The target is a transcriptional regulator from Dyella.

Target sequence: MQRRAEDVVGMLKAVGNQNRLLLLCQMLDGKRSVNDLAETLGVAQSVVSQHLSLLRREGLVQGRREGQSIYYRISDERVHALMAALHEVLCKR

Starting binder: MSEAQREVLEIIEKLERFAREHPELARAVRGVIEFVRWAFEVAREGGEDEDAFRVVLEVGKQLYDLLVEYAERNQ

Co-folded model of the target and the binder:
């Protein structure tokens, strides 16, 4: 489904945050749990959950319960392509 | 053409120049250019709302600054 102009503004605002970009970096190789993301980034799980909720509302990630954990993955092809292009510049730290 | 729309085009020109000056980052810069051009085109199709172009501009500047910071850190 193609994004409408109003949807793109929301998506851009969600992507225009360095902490959310770093979260997206962590999901390039595949899905990640909230616990894994929090541990990797050195922040509280509640902070990760708040960012993931915003990204999910904008259609950029999807969450799925698997066992006792919820795993998130990038679900927008354009954002995935952007993050893949930025991998060396932003994600390898 | 609105002021924000012109400024987005200027960011794209800066990115294109950056790609020429930093061929080792060309893949990253090209990905950024493609993303910003896509967002710009969607904003244009949506009636050329000044606020939409300003959001595209803000994100474009943030991505440009990330590339510049990386280049300065590694030069």
């Amino acid at each position: 489904m193609q994004r409408r102009a109003e949807d793109v503004v929301g998506m851009l605002k969600a992507v225009g945050n360095q902490n959310r970009l770093l979260l997206l970096c962590q999901m390039l190789d595949g899905k990640r749990s909230v616990n894994d993301l929090a541990e990797t980034l050195g922040v509280a799980q509640s902070v990760v959950s708040q960012h993931l909720s915003l990204l999910r509302r904008e259609g950029l990630v999807q969450g799925r319960r698997e066992g006792q954990s919820i795993y998130y993955r990038i679900s927008d092809e354009r954002v995935h392509a952007l993050m893949a292009a930025l991998h060396e510049v932003l994600c390898k730290r | 053409m609105s002021e924000a729309q012109r400024e987005v085009l200027e960011i794209i020109e800066k990115l294109e120049r950056f790609a020429r000056e930093h061929p080792e980052l060309a893949r990253a810069v090209r990905g950024v250019i493609e993303f910003v051009r896509w967002a710009f085109e969607v904003a244009r199709e949506g009636g050329e709302d000044e606020d939409a172009f300003r959001v595209v501009l803000e994100v474009g500047k943030q991505l440009y600054d990330l590339l510049v910071e990386y280049a300065e850190r590694n030069q």

Nothing here was measured: all structures and outcomes are computed predictions.

## Positions 46 and 66

What do Gly46Ala and Leu66Ile do to the binder? The variant is expected to be a stronger binder and becomes the current lead. Ala46, in helix 2, rests on target Ala5, which glycine only grazed, and binder Glu48 joins it. Ile66, in helix 3, keeps leucine's contact with target Leu90, while binder Trp38 loses target Arg3. Alanine may help by filling space and steadying the helix, though neither replacement is tested alone.

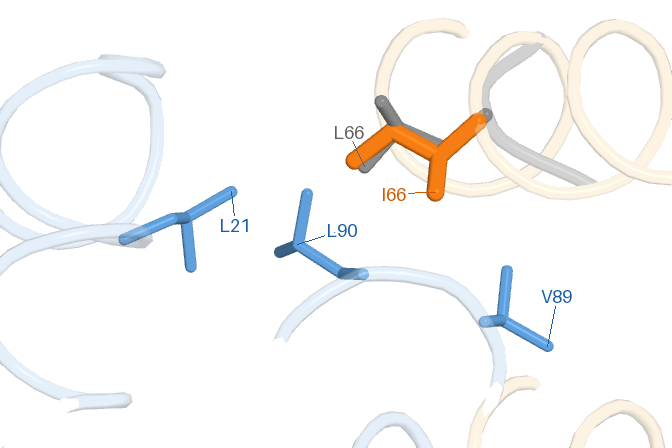
Leu66Ile near target Leu21, Val89 and Leu90, with the old side chain gray, the new one orange and target residues blue. In every panel, a dashed line is a polar contact in that particular model; the description keeps to bonds found in a majority of the models.

## Positions 52 and 63

How does Ala52Tyr with Leu63Ile compare? A much weaker binder is expected. In helix 3, Ala52 hardly reached target Val9, whereas tyrosine lies against Ala5, Glu6 and Val9. Residue 63 loses its firm contact with target Leu82. Crowding by the ring or a poorer fit of isoleucine could be responsible.

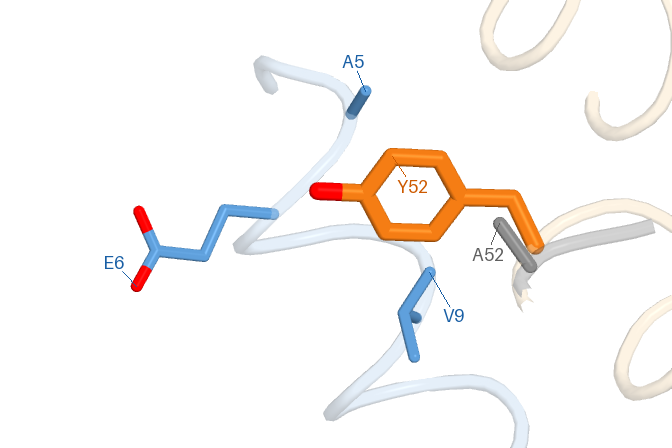
Ala52Tyr beside target Ala5, Glu6 and Val9.

## Positions 35 and 39

What follows from Phe35Gln and Ala39Asp? This variant is expected to bind far more weakly, and it cannot be placed reliably on the target. In the current lead, Phe35 covers target Met11, Leu12, Arg78 and Leu82, and Ala39 meets Leu12. Burying an amide and a charge against this largely oily patch is probably costly.

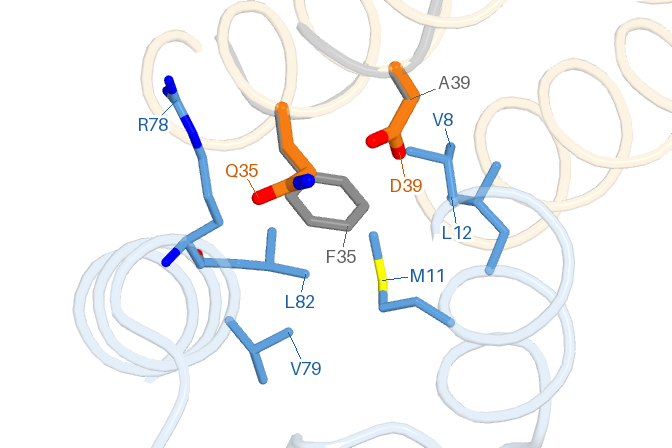
Phe35Gln and Ala39Asp laid onto the earlier pose, near target Met11, Leu12, Arg78 and Leu82.

## Positions 28 and 48

What about Ala28Phe with Glu48Val? The prediction is a much weaker binder. Ala28, in helix 2, only brushed target Ala85 and Val89, while phenylalanine presses on Ala85 and Glu88. Val48, in a loop, touches target Ala5 as glutamate did. The contacts alone leave the cause open.

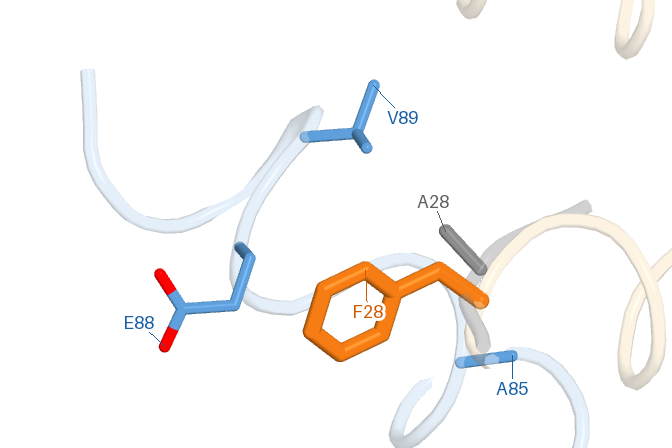
Ala28Phe near target Ala85, Glu88 and Val89.

## Position 28

What does Ala28Phe do by itself? It too is expected to be a far weaker binder, so the previous loss need not involve Val48. The ring now leans on target Glu88. It may be too bulky here, or poorly matched to an acidic neighbour.

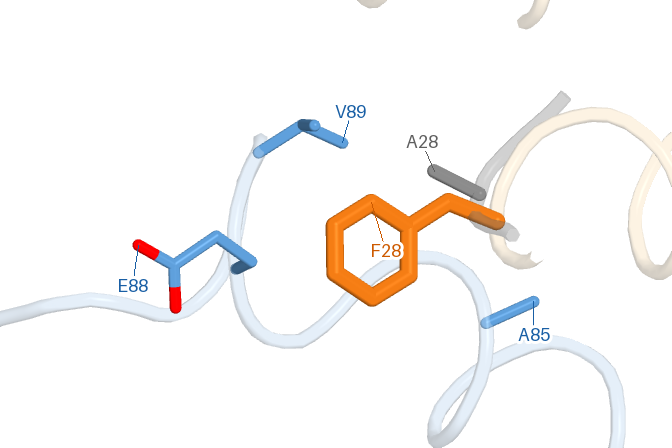
Ala28Phe alone, with target Ala85, Glu88 and Val89.

## Position 29

Does Val29Thr matter? The variant is expected to be a stronger binder and takes over as the current lead. Threonine swaps a methyl group for a hydroxyl at this helix 2 site. Neither residue touches the target consistently, so contacts do not explain the gain.

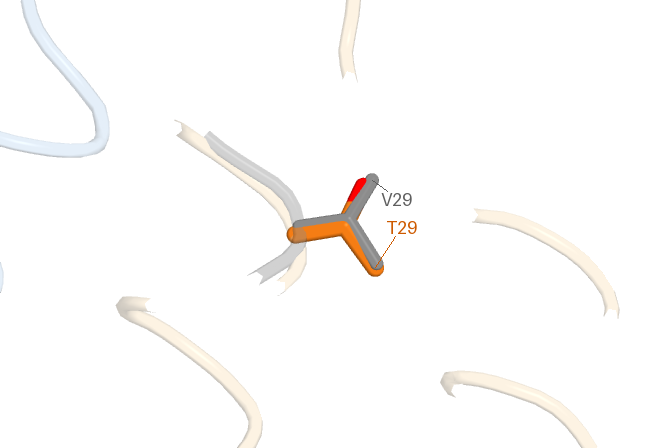
Val29Thr, with no target residue close enough to draw.

## Positions 59 and 63

How do Val59Ile and Leu63Ile fare? Expected binding is much weaker. Ile59 stays on target Leu12, and Ile63 keeps Leu82 and adds Leu86, but binder Gln62 loses target Gly16. Both replacements preserve oily character, so shape may be the problem: isoleucine branches closer to the backbone than leucine and is larger than valine.

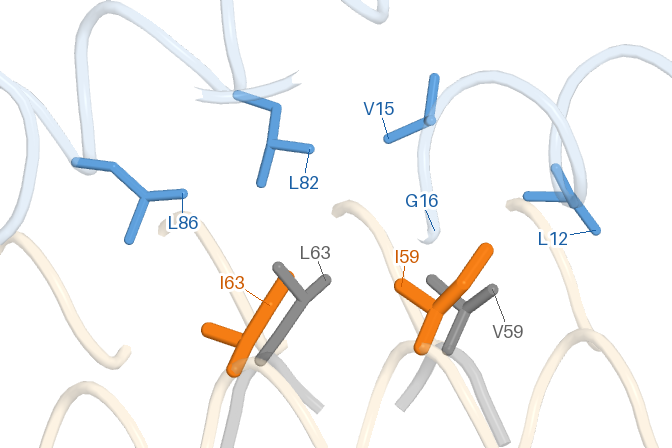
Val59Ile and Leu63Ile near target Leu12, Gly16, Leu82 and Leu86.

## Positions 35, 52 and 70

What happens with Phe35Ile, Ala52Thr and Tyr70Trp? Together they are expected to make a far weaker binder. Ile35 keeps target Met11 and Leu82 but gives up Leu12 and Arg78. Thr52 settles against target Val9, and Trp70 retains Val89. Binder residues 46, 63 and 66 also lose contacts. Removing the broad ring at 35 is a plausible cause, though not an isolated one.

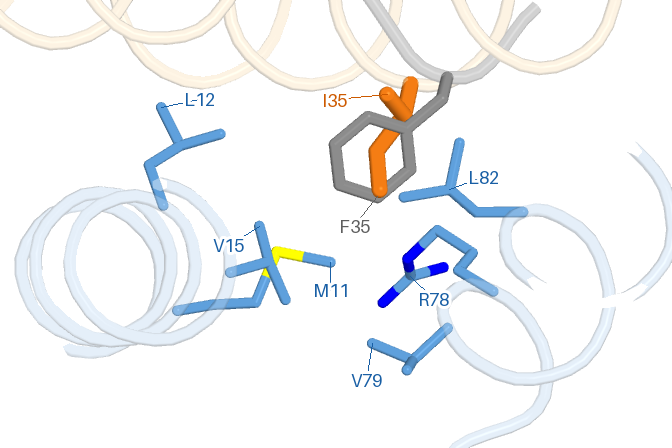
Phe35Ile among target Met11, Leu12, Arg78 and Leu82.

## Positions 25 and 63

What is the effect of Leu25Phe with Leu63Ile? A much weaker binder is predicted. Phe25, in a loop, reaches target Val89 more fully than leucine did, but Ile63 has no lasting target contact, and binder Gln62 and Ile66 lose theirs. Every variant carrying Ile63 has fared badly, which suggests leucine fits better, although another replacement is always present.

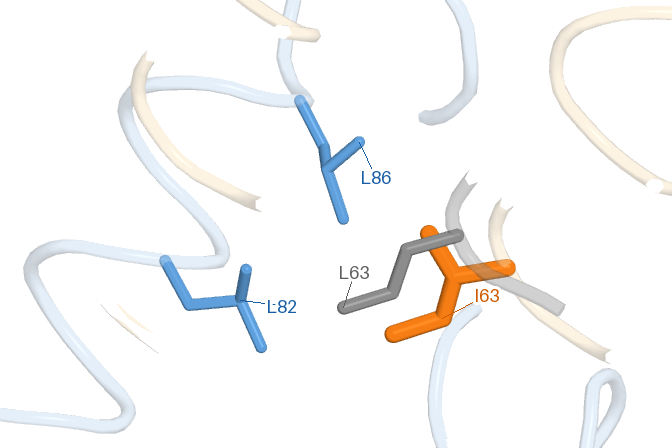
Leu63Ile beside target Leu82 and Leu86.

## Positions 25 and 67

Where do Leu25Asn and Leu67Ala lead? Binding is expected to be far weaker, and the position on the target becomes uncertain. Binder Leu67 sat against target Val89, with Leu25 just within reach. Making one small and the other polar probably strips away that hydrophobic cover.

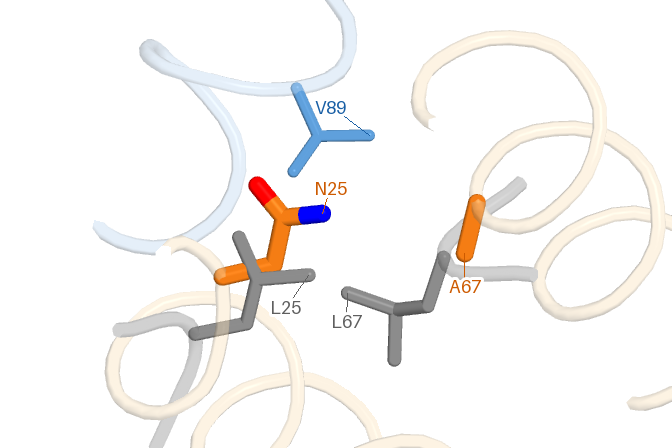
Leu25Asn and Leu67Ala near target Val89.

## Positions 28, 43 and 62

What do Ala28Ser, Ala43Leu and Gln62Leu bring? This variant is expected to be a stronger binder, and all three carry forward in the current lead. Ser28 hydrogen-bonds to the backbone of target Ala85. Leu43 spans target Ala5, Val8 and Val9, where alanine had no regular contact, and Leu62 adds Asn17 to glutamine's contact with Gly16.

Elsewhere, binder Phe35 gains target Val15, Leu63 gains Leu86, and Tyr70 hydrogen-bonds to Glu88, while Ala46 leaves Ala5. A small hydrogen-bond donor and wider nonpolar coverage could both help, but their shares cannot be separated.

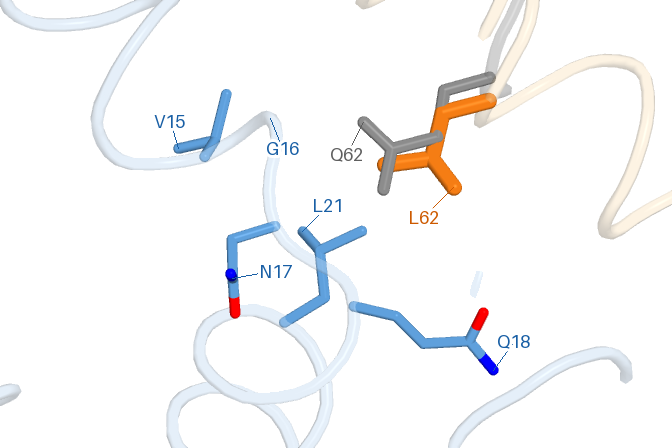
Gln62Leu near target Gly16, Asn17 and Gln18.

## Positions 38, 66 and 67

How do Trp38Gln, Ile66Arg and Leu67Tyr perform? The variant is expected to bind about as well as the current lead, which stays. Gln38 drops tryptophan's contacts with target Val8, Met11 and Arg78. Arg66 trades target Leu90 for a hydrogen bond to Gln18. Tyr67 keeps target Val89, adds Leu86 and hydrogen-bonds to the Ala85 backbone. Gains and losses may cancel, or each may be small.

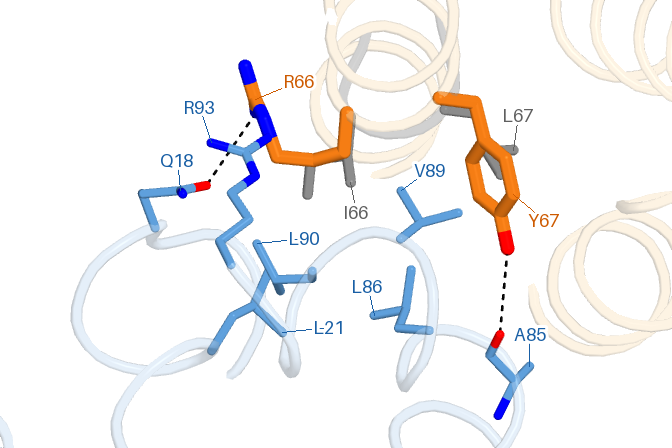
Ile66Arg and Leu67Tyr near target Gln18, Ala85, Leu86, Val89 and Leu90.

## Positions 38 and 42

What if Trp38Gln comes with Val42Lys? Expected binding is essentially unchanged, and neither is kept. Gln38 again leaves the target, while Lys42 keeps valine's contact with target Val8, perhaps through its nonpolar stem. Tryptophan seems to contribute less than its size suggests.

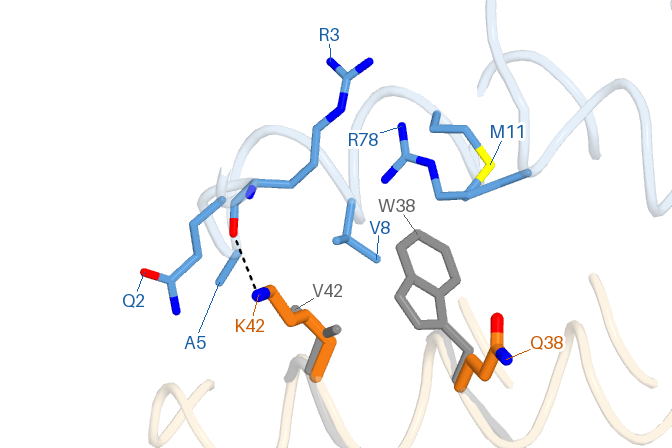
Trp38Gln and Val42Lys near target Val8, Met11 and Arg78.

## Positions 43 and 55

What comes of Leu43Tyr and Val55Met? The pair is expected to give a weaker binder. Tyr43 keeps leucine's contacts, adds target Leu12 and hydrogen-bonds to the Val9 backbone. Met55 adds target Val9 to Leu12 and Lys13. Binder Leu63, however, loses target Leu82. Two larger side chains on one patch may shift the fit farther along.

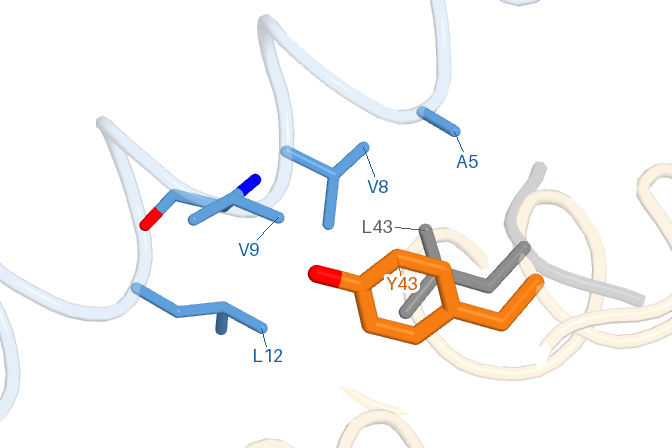
Leu43Tyr against target Ala5, Val8, Val9 and Leu12.

## Position 38

How does Trp38Phe compare? It is expected to be a similarly strong binder, so the current lead stands. The smaller ring keeps target Val8 and Arg78 but loses Met11. As with glutamine, the position appears forgiving.

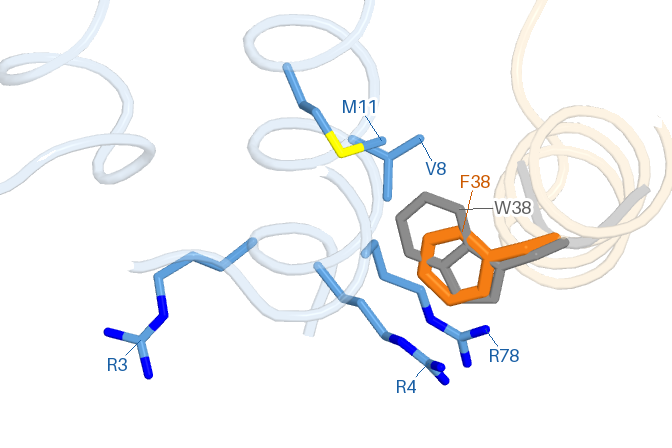
Trp38Phe near target Val8, Met11 and Arg78.

## Position 62

What does Leu62Phe change? Expected binding stays about level, and leucine is retained. The ring extends beyond target Gly16 and Asn17 to Gln18 and Leu21. Meanwhile binder Leu63 loses target Leu82 and Leu86, and Tyr70 loses its hydrogen bond, possibly offsetting the added coverage.

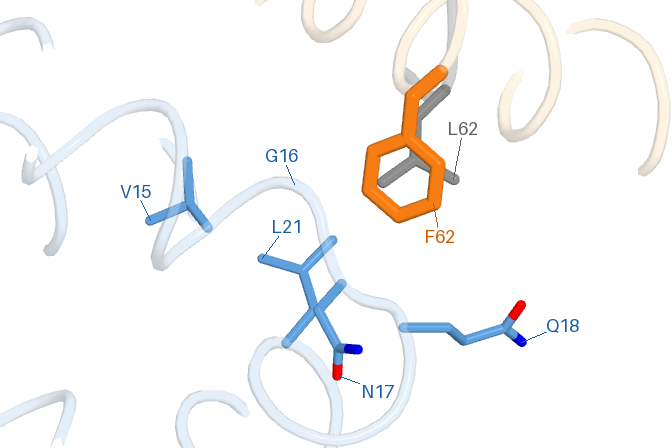
Leu62Phe beside target Gly16, Asn17, Gln18 and Leu21.

## Position 39

What is the result of Ala39Tyr? The variant is expected to be neither a stronger nor a weaker binder, and is set aside. Tyrosine adds target Val8, Met11 and Arg78 to alanine's contact with Leu12. Binder Phe35 loses Met11, and Trp38 loses both Val8 and Met11, so the ring seems mainly to take over surface already covered.

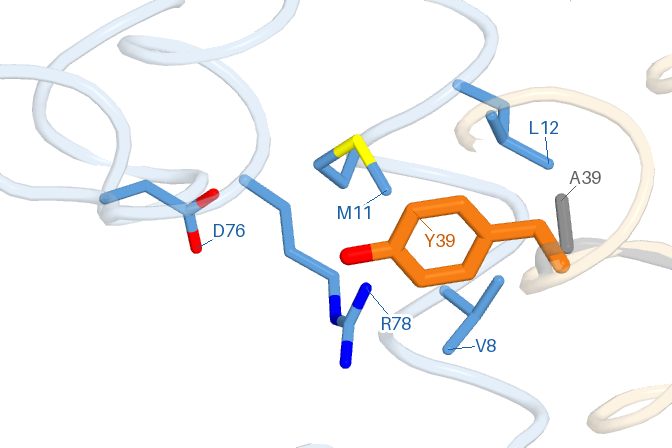
Ala39Tyr among target Val8, Met11, Leu12 and Arg78.

## What this target wants

The best design carries Ala28Ser, Val29Thr, Ala43Leu, Gly46Ala, Gln62Leu and Leu66Ile. It is expected to be a much stronger binder than the start, with a confidently modelled interface.

Final binder: MSEAQREVLEIIEKLERFAREHPELARSTRGVIEFVRWAFEVLREAGEDEDAFRVVLEVGKLLYDILVEYAERNQ

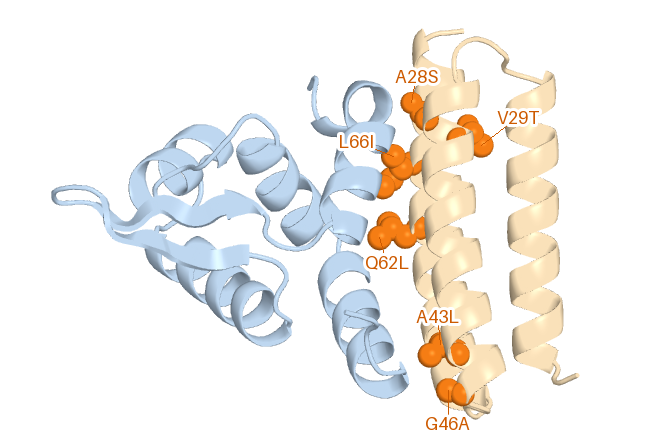
The final complex, with the target pale blue, the binder pale orange and side chains that differ from the start as orange spheres.

The predictions favor a mostly hydrophobic face on binder helices 2 and 3. Phe35 supplies a broad ring against target Met11, Leu12, Val15, Arg78 and Leu82, with Ala39, Val55 and Val59 also meeting Leu12. Leucine suits position 43 against target Ala5, Val8 and Val9, position 62 against Gly16 and Asn17, position 63 against Leu82 and Leu86, and position 67 against Val89. Binder Ser28 and Tyr70 provide hydrogen bonds to target Ala85 and Glu88. Positions 38, 42 and 66 appear more flexible in what they accept.

The predictions argue most clearly against phenylalanine at 28. On evidence from combined replacements, they also disfavor isoleucine at 63, losing the ring at 35, aspartate at 39, removing the cover over target Val89, and enlarging 43 and 55 together. Bulk that adds contacts while its neighbours lose theirs brings no predicted gain.